# Editing a nanobody against a Sphingomonadaceae Rieske protein

The target was a Rieske (2Fe-2S) protein from Sphingomonadaceae, possibly a single domain of it. The modelled site consisted mostly of loops, together with short stretches of strand.

Target sequence: MAFTPVTPSDVAPGTTRFAQHEGAAFLIARDGDGSLHAMDGLCSHAMLPLEGARLRRGHVICPHHGARFDITNGAAKGPPAHCGIRTWPVREKNGMIELDMGT

Starting nanobody (VHH, 118 residues): QVQLVESGGGLVQAGGSLRLSCAASGSTFIADKMGWYRQAPGKQRDFLAVISSNGYTDYADSVKGRFTISRDNAKNTAYLQMNSLKVEDTAVYYCAAVLRIPAVRLYWGQGTQVTVSS

Here is the predicted structure of the unmutated complex.
Amino acid sequence: MAFTPVTPSDVAPGTTRFAQHEGAAFLIARDGDGSLHAMDGLCSHAMLPLEGARLRRGHVICPHHGARFDITNGAAKGPPAHCGIRTWPVREKNGMIELDMGT
Amino acid sequence: QVQLVESGGGLVQAGGSLRLSCAASGSTFIADKMGWYRQAPGKQRDFLAVISSNGYTDYADSVKGRFTISRDNAKNTAYLQMNSLKVEDTAVYYCAAVLRIPAVRLYWGQGTQVTVSS
């Protein structure tokens, strides 16, 4: 496991943060209870950035066509997406959100 | 390093056809997905079609039955066959590709103009 800092930890509860790190796109979601979740930053339906995704009832909602993804496992919740997105192990350390990208 | 180059745009009469190509160069990885989008003046960029490396396709309702996406994985190239073109198809057409290394990276082409005259 190798955690890498990708964005500052100032993501408010109930919100998302679109982040890029070395060209890779990520979406960070902080649930209302403060728990932190990380996933691929591109919608699996239209291949568009999830920047501005809303967080509702444990799902992020793609702002382009309304595709919904479960924040805990990335599973798509019905059309328009037919497949989920990958999730990443995530933690907070030293004022940064860090992801384990498998090195 | 990764570059997407669109070709095949131009002027065509309504009812006509065009075939767009998009080649991804500068990567040893086959794109996980490739897609086509368009943007008319004063409008947002619209999704048209996507194709996965295993051949799965999806289309916007506005183009189903008229447009066909395909790809050649060996060339890392996607194609958009556009039939029965209408004046409202006039737009700049953009190619996009997603590479997974191991996280997803999105690349855009520069766009190619398609103009459909009545």

All structures and binding outcomes described here were computed rather than measured. Numbering is sequential along each chain, not by an antibody scheme, and residues belong to the binder unless assigned to the target.

In the starting model, CDR3 lay against target residues E22 to F26, D40, L42 and W88. K33, Y37, F47, V50, V98 and W108 gathered around the target's A46–L48 loop, while CDR2 reached target H45 and H82.

## Step 1. V98→A/R105→F

The V98→A/R105→F substitutions greatly reduced predicted affinity relative to the starting design. Within CDR3, V98 had rested against target L42 and M47, while R105 had hydrogen-bonded to the backbone of target E22 and covered target G23 and A24. The variant could not be placed reliably, and the loss could not be assigned to either edit. The starting design was retained.

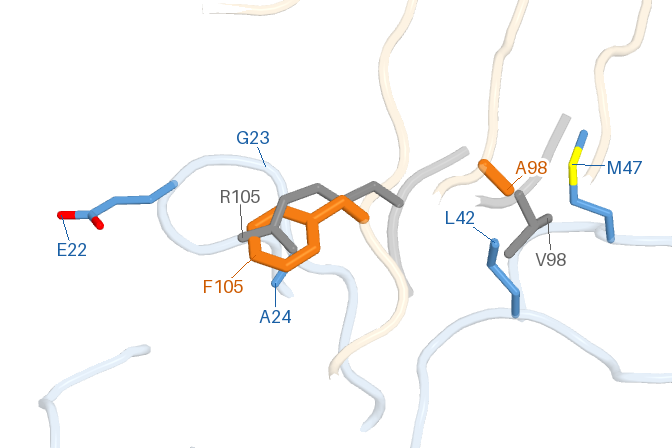
V98→A and R105→F near target E22, G23, A24, L42 and M47, with old side chains in gray, new ones in orange and target residues in blue. Throughout, dashed lines are the polar contacts of just the one model drawn; the text follows the consensus of the predictions, so the two can differ.

## Step 2. V50→A/V104→P/L106→F

The V50→A/V104→P/L106→F variant was predicted to be a far weaker binder than the starting design and was discarded. V50 had contacted target M47, V104 and L106 had met target L42, and V104 had shared a backbone hydrogen bond with target A25. No dependable complex emerged. Proline lacks an amide hydrogen and restricts the backbone, so it may have disrupted that pairing.

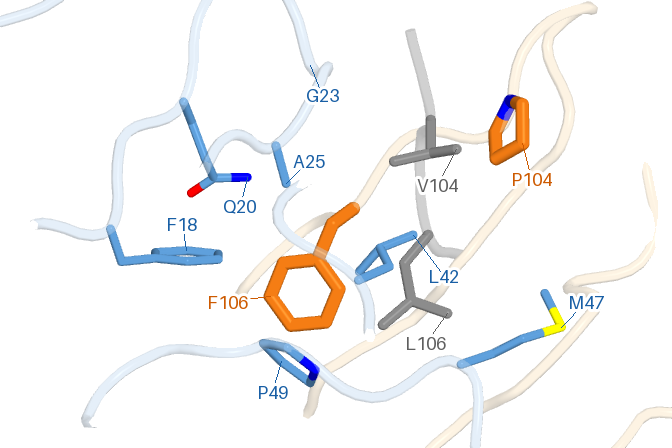
V104→P and L106→F near target A25, L42, M47 and P49.

## Step 3. P102→R/A103→G

With P102→R/A103→G, predicted affinity was raised, making this the best design so far. In CDR3, P102 had leaned on target W88 and A103 on target F26 and W88, whereas their replacements only grazed that surface. D58 lost its hydrogen bond to target H45, but R100 no longer sat near the like-charged target R86. A more flexible loop may have relieved that repulsion.

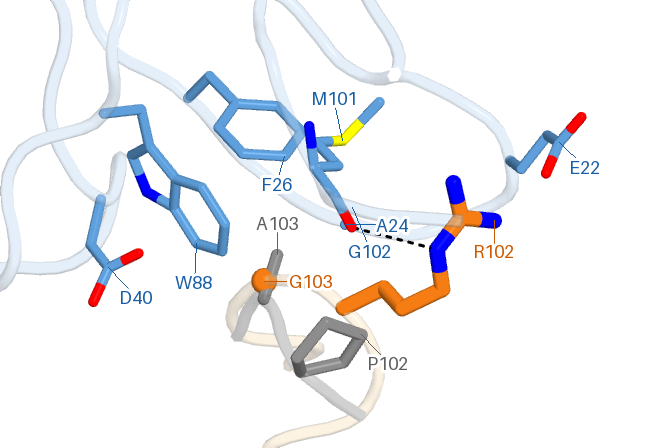
P102→R and A103→G near target A24, F26, W88 and M101.

## Step 4. V98→A/R100→Y/R105→F

The V98→A/R100→Y/R105→F substitutions enhanced predicted affinity and were carried forward. Position 100 traded a salt bridge with target D40 for tyrosine packing against target R86. A98 kept target M47 but lost target L42, and F105 covered target G23 and A24 without arginine's hydrogen bond. New hydrogen bonds joined the I101 and G103 backbones to target R86, and Y37 to the backbone of target M47.

Two of these edits had fared badly in step 1, which suggested that their effect depended on Y100, the altered loop, or both.

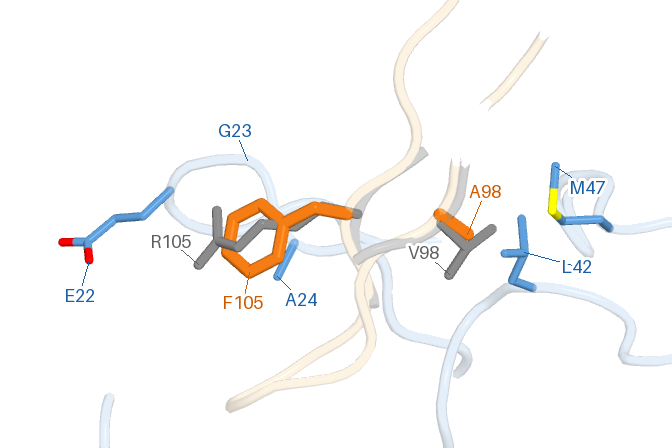
V98→A and R105→F near target E22, G23, A24, L42 and M47.

## Step 5. I101→Y/L106→W

The I101→Y/L106→W variant was a weaker predicted binder than the best design so far and was dropped. Y101 preserved the backbone hydrogen bond to target R86. Like leucine, W106 contacted target L42 and P49, but it exchanged packing against target M47 for a hydrogen bond to that residue's backbone. Leucine may have fitted this nonpolar patch better, although neither edit was tested alone.

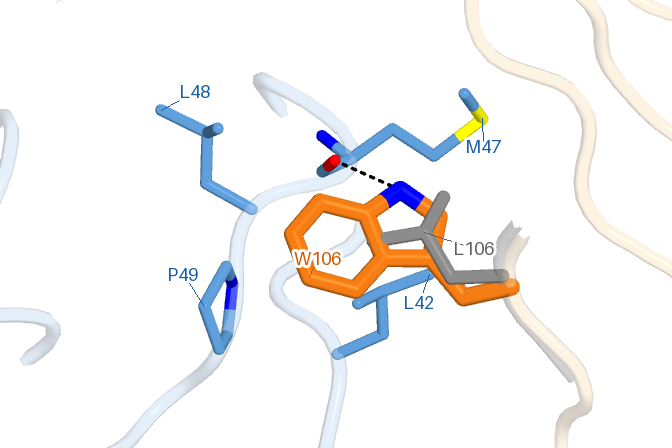
L106→W beside target L42, M47, L48 and P49.

## Step 6. Y56→S/F105→L

With Y56→S/F105→L, computed affinity was lowered, and neither edit was kept. In CDR2, Y56 had lain against target H82, but the short serine made no lasting contact. L105 still covered target G23 and A24. Lost aromatic packing at position 56 was the more visible explanation, though the ring at 105 may also have mattered.

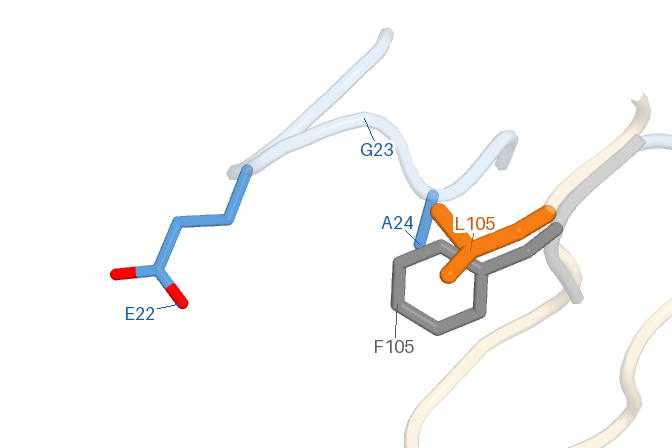
F105→L beside target E22, G23 and A24.

## Step 7. D58→Y/I101→T

The D58→Y/I101→T substitutions sharply reduced predicted affinity and were rejected. D58 in CDR2 had only skimmed target H45, P80 and H82, and I101 had bonded to target R86 through its backbone, which threonine could also supply. The variant's placement was uncertain, and the earlier contacts did not explain so large a loss.

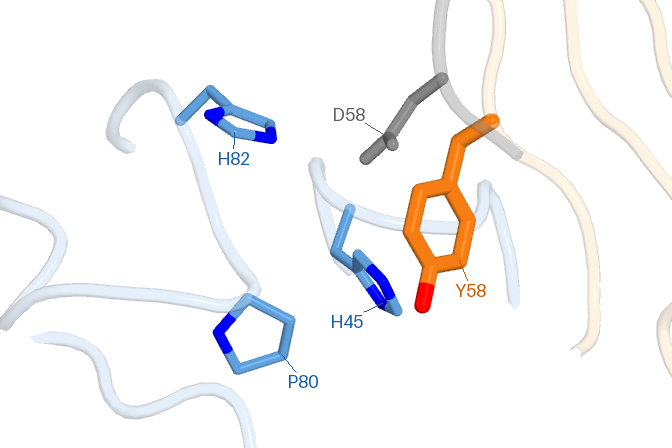
D58→Y near target H45, P80 and H82.

## Step 8. D58→N/Y100→L/R102→P

The D58→N/Y100→L/R102→P variant was modelled as a much weaker binder and was set aside. D58 had been peripheral, whereas Y100 had rested on target R86 and R102 on target M101. No reliable binding geometry was found. Removing the ring and stiffening the loop may have disturbed the arrangement around target R86.

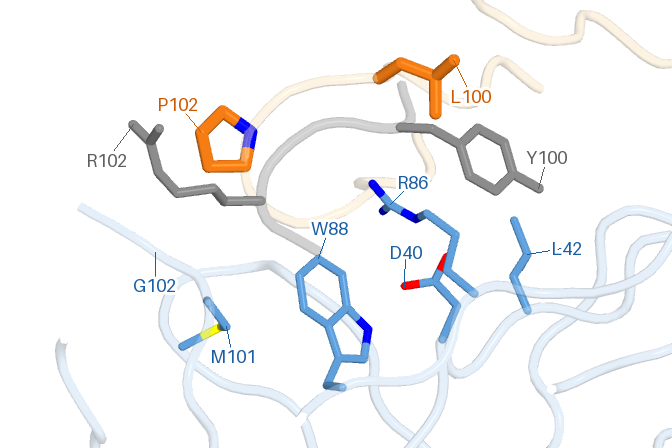
Y100→L and R102→P, overlaid on the earlier design's pose, near target D40, R86, W88 and M101.

## Step 9. T28→K/I101→L

With T28→K/I101→L, predicted affinity was raised, and the variant became the best design so far. Neither threonine nor lysine at CDR1 position 28 engaged the target consistently, and L101 made the same backbone hydrogen bond to target R86 as isoleucine had. The contacts left the gain unexplained.

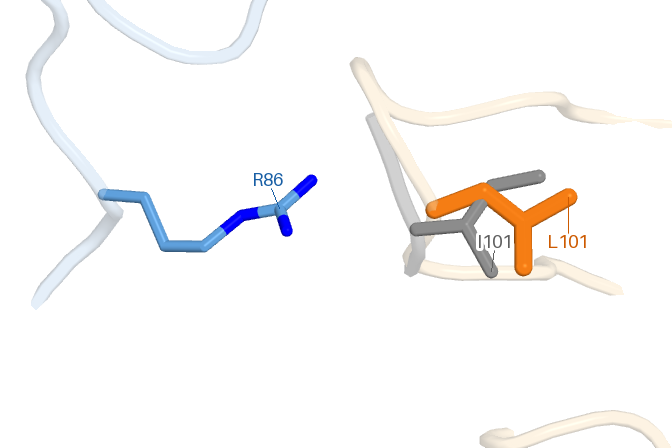
I101→L beside target R86.

## Step 10. A97→T/G103→E/L106→Q

The A97→T/G103→E/L106→Q substitutions greatly reduced computed affinity and were not retained. A97 had brushed target M47, the G103 backbone had bonded to target R86, and L106 had sat against target L42, M47 and P49. The new complex was poorly defined. Glutamate may have restricted the loop, while glutamine would have brought a polar amide to a hydrophobic surface.

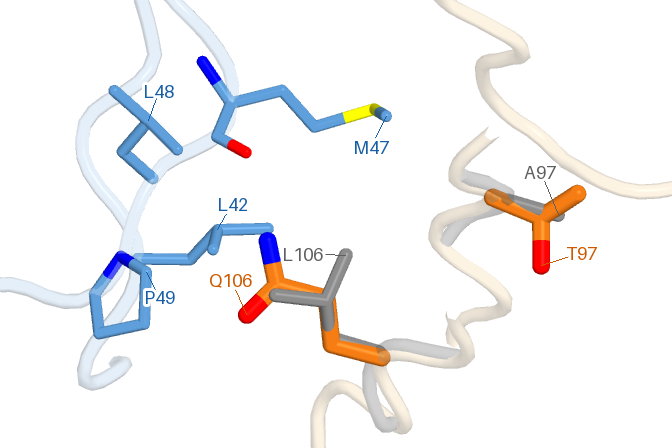
A97→T and L106→Q, overlaid on the earlier design's pose, near target L42, M47, L48 and P49.

## Step 11. G35→L/A96→W

The G35→L/A96→W variant was a far weaker predicted binder and was discarded. G35 in CDR1 and A96 at the base of CDR3 had scarcely reached target M47. L35 now contacted target A46 and M47, W96 met target L48, and Y100 also reached target M47. However, Y37 lost its packing and hydrogen bond with target M47, and V104 lost its backbone pairing with target A25. The added bulk appeared to displace more useful interactions.

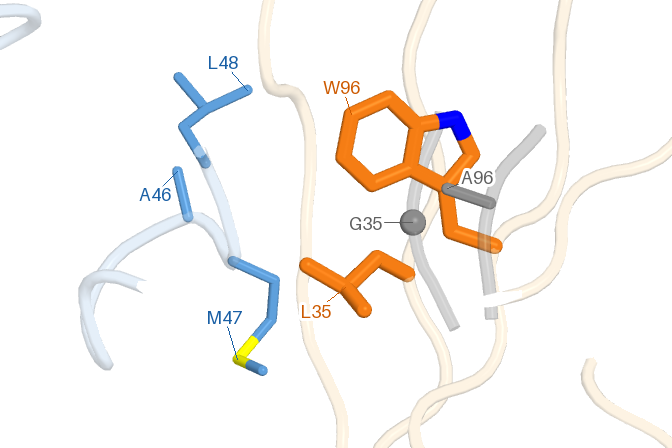
G35→L and A96→W near target A46, M47 and L48.

## Step 12. S52→T/R102→P

With S52→T/R102→P, predicted affinity was lowered steeply, leaving the best design so far unchanged. S52 in CDR2 had made no persistent contact, whereas R102 had by then settled against target T103 and hydrogen-bonded to its backbone. As in step 8, a variant restoring P102 lacked a credible placement, hinting that the remodelled loop tolerated proline poorly.

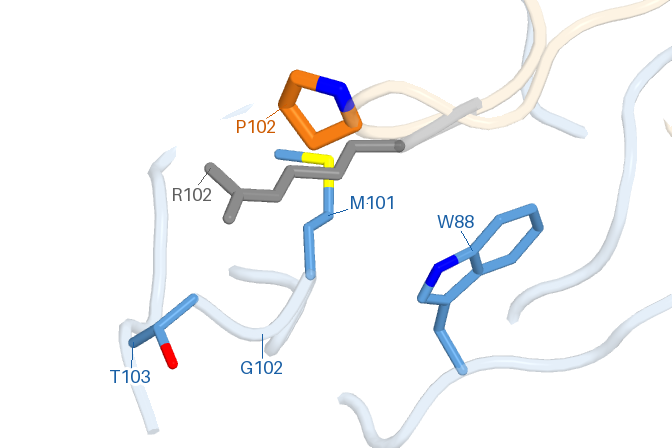
R102→P near target W88, M101, G102 and T103.

## Step 13. Y56→R/Y100→R/V104→A

The Y56→R/Y100→R/V104→A substitutions reduced predicted affinity and were dropped. R56 pressed against target H82, which Y56 had been touching only lightly. A104 kept the backbone bond to target A25 but no longer packed against it. R100 put a positive charge back beside target R86, and the hydrogen bonds from K33 and Y37 to the backbones of target S44 and M47, respectively, disappeared. Repulsion and lost contacts plausibly both contributed.

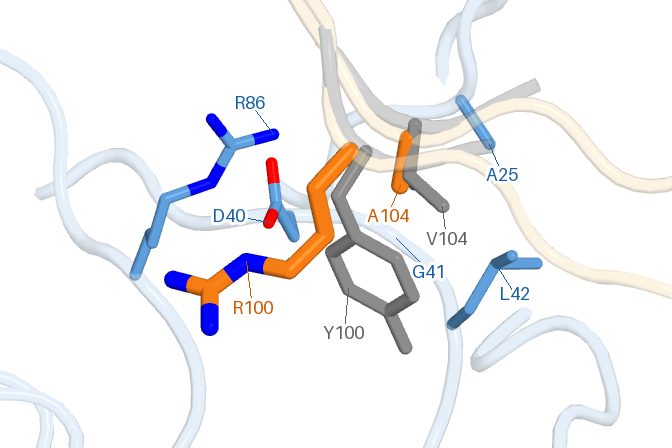
Y100→R and V104→A near target A25, D40, L42 and R86.

## Step 14. Y100→T/R102→S

The Y100→T/R102→S variant was computed to be a much weaker binder and was rejected. Y100 had lain along target R86, and R102 had reached target T103. The variant had no well-defined position on the target, perhaps because short polar side chains could replace neither contact.

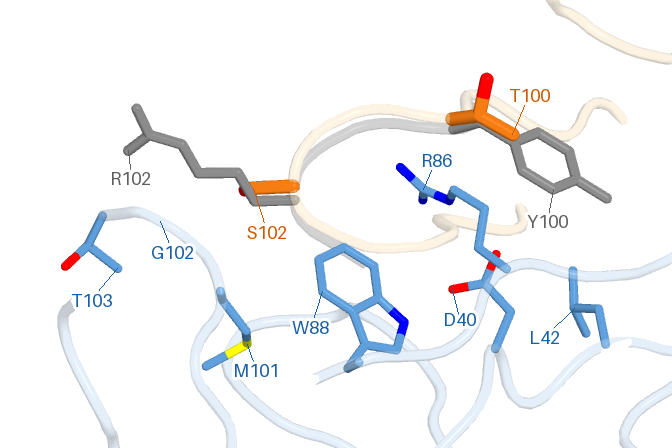
Y100→T and R102→S near target R86, W88, M101 and T103.

## Step 15. V50→A/D58→T/F105→H

With V50→A/D58→T/F105→H, modelled affinity was greatly lowered, and the variant was set aside. H105 retained contact with target G23 and A24 and added a hydrogen bond to the former's backbone, while position 58 stayed marginal. A50 largely withdrew from target M47, as A98 and L106 also lost their packing there and R102 lost its packing on target T103. Erosion of the hydrophobic cluster around the methionine was a likely cause.

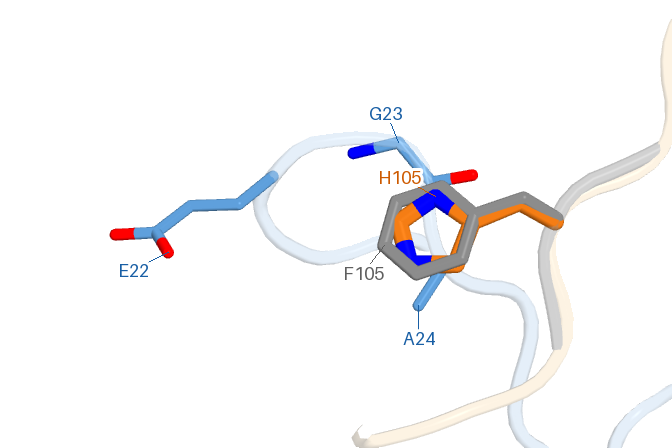
F105→H beside target E22, G23 and A24.

## Step 16. A98→I/Y100→D

The A98→I/Y100→D substitutions severely reduced predicted affinity and were not kept. A98 had contacted target M47 and Y100 target R86, but their replacements could not be located with confidence. Isoleucine may have crowded the methionine. Aspartate, although opposite in charge to target R86, offered no ring and may have been repelled by target D40.

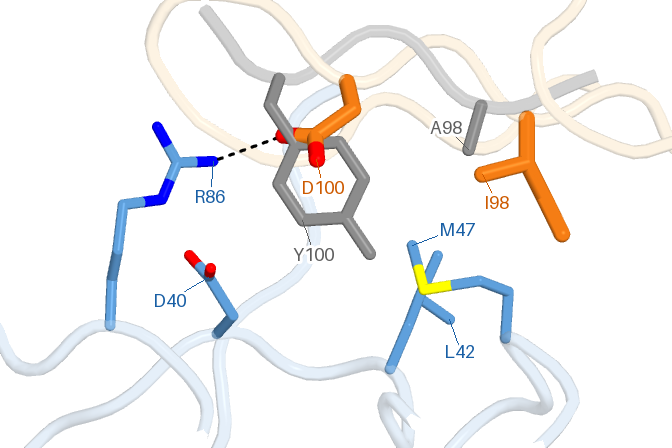
A98→I and Y100→D near target D40, L42, M47 and R86.

## Step 17. R102→P/G103→A

The R102→P/G103→A variant was a far weaker predicted binder than the best design so far and was discarded. R102 had engaged target T103, and G103 had hydrogen-bonded to target R86. This exact reversal of step 3 gave no trustworthy complex, supporting the value of the pair without separating arginine's reach from glycine's flexibility.

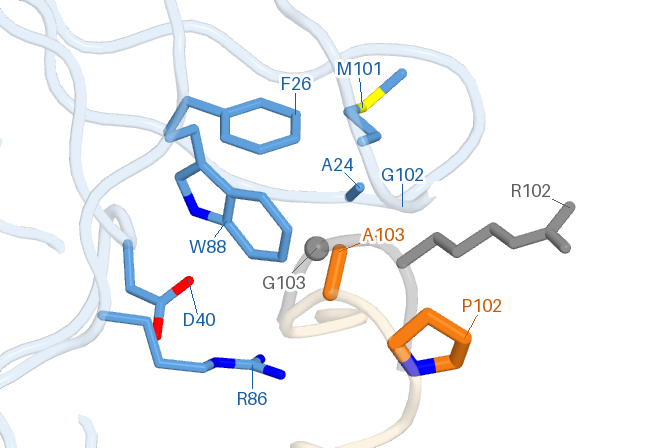
R102→P and G103→A near target F26, R86, W88 and M101.

## Step 18. A31→I/D58→T

With A31→I/D58→T, predicted affinity was raised, and both edits were kept. Position 31 in CDR1 had no sustained target contact before or after, and T58 skimmed target H45 and H82 as aspartate had. K33 lost its hydrogen bond to target S44, so the contacts did not account for the gain. The result did suggest that D58→T had not been the main liability in step 15.

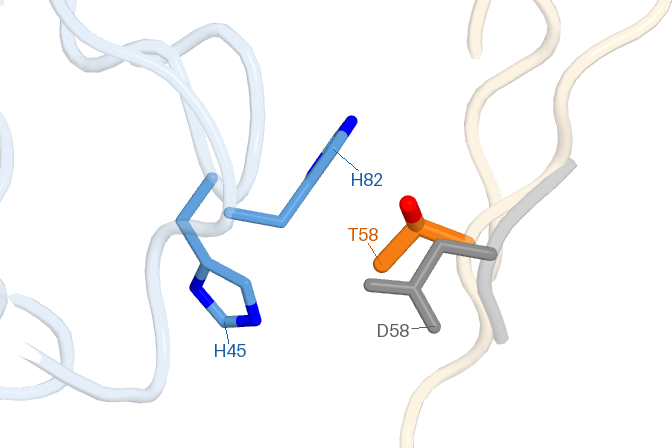
D58→T near target H45 and H82.

## The final design and what the target favored

The best design overall came from step 18 and carried T28→K/A31→I/D58→T/V98→A/R100→Y/I101→L/P102→R/A103→G/R105→F. It was predicted to bind far better than the starting design, with a confidently modelled interface.

Final sequence: QVQLVESGGGLVQAGGSLRLSCAASGSKFIIDKMGWYRQAPGKQRDFLAVISSNGYTTYADSVKGRFTISRDNAKNTAYLQMNSLKVEDTAVYYCAAALYLRGVFLYWGQGTQVTVSS

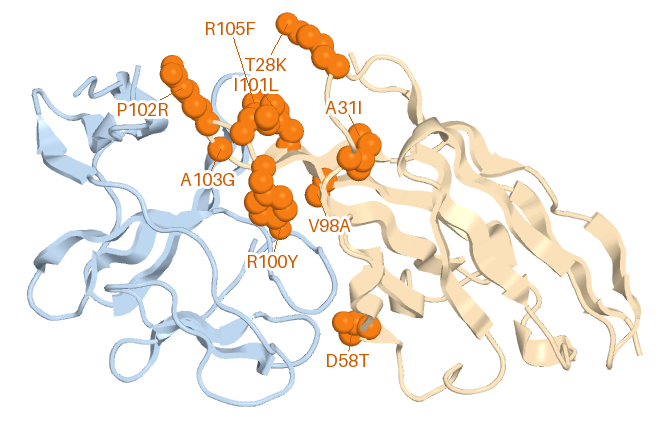
The whole final complex, with the target in pale blue, the binder in pale orange and side chains that differ from the start as orange spheres.

The predictions favored a close, largely hydrophobic fit around target L42 and A46–P49, supplied by K33, Y37, F47, a small A98, an aliphatic L106 and W108, with Y37 also hydrogen-bonding to the target backbone. At target R86, they favored a neutral aromatic Y100 and backbone hydrogen bonds from L101 and G103, in a loop carrying a long R102. V104 paired with the strand at target A25, while the aromatic F105 and Y56 covered target G23–A24 and H82, respectively.

Because edits always came in groups, the liabilities remained inferences. The predictions disfavored variants with bulk at 35 and 96, alanine in place of V50, proline at 104 or back at 102, and larger or polar residues at 106. Once the loop had been remodelled, they also disfavored every variant that gave up the tyrosine at 100, the arginine at 102 or the glycine at 103.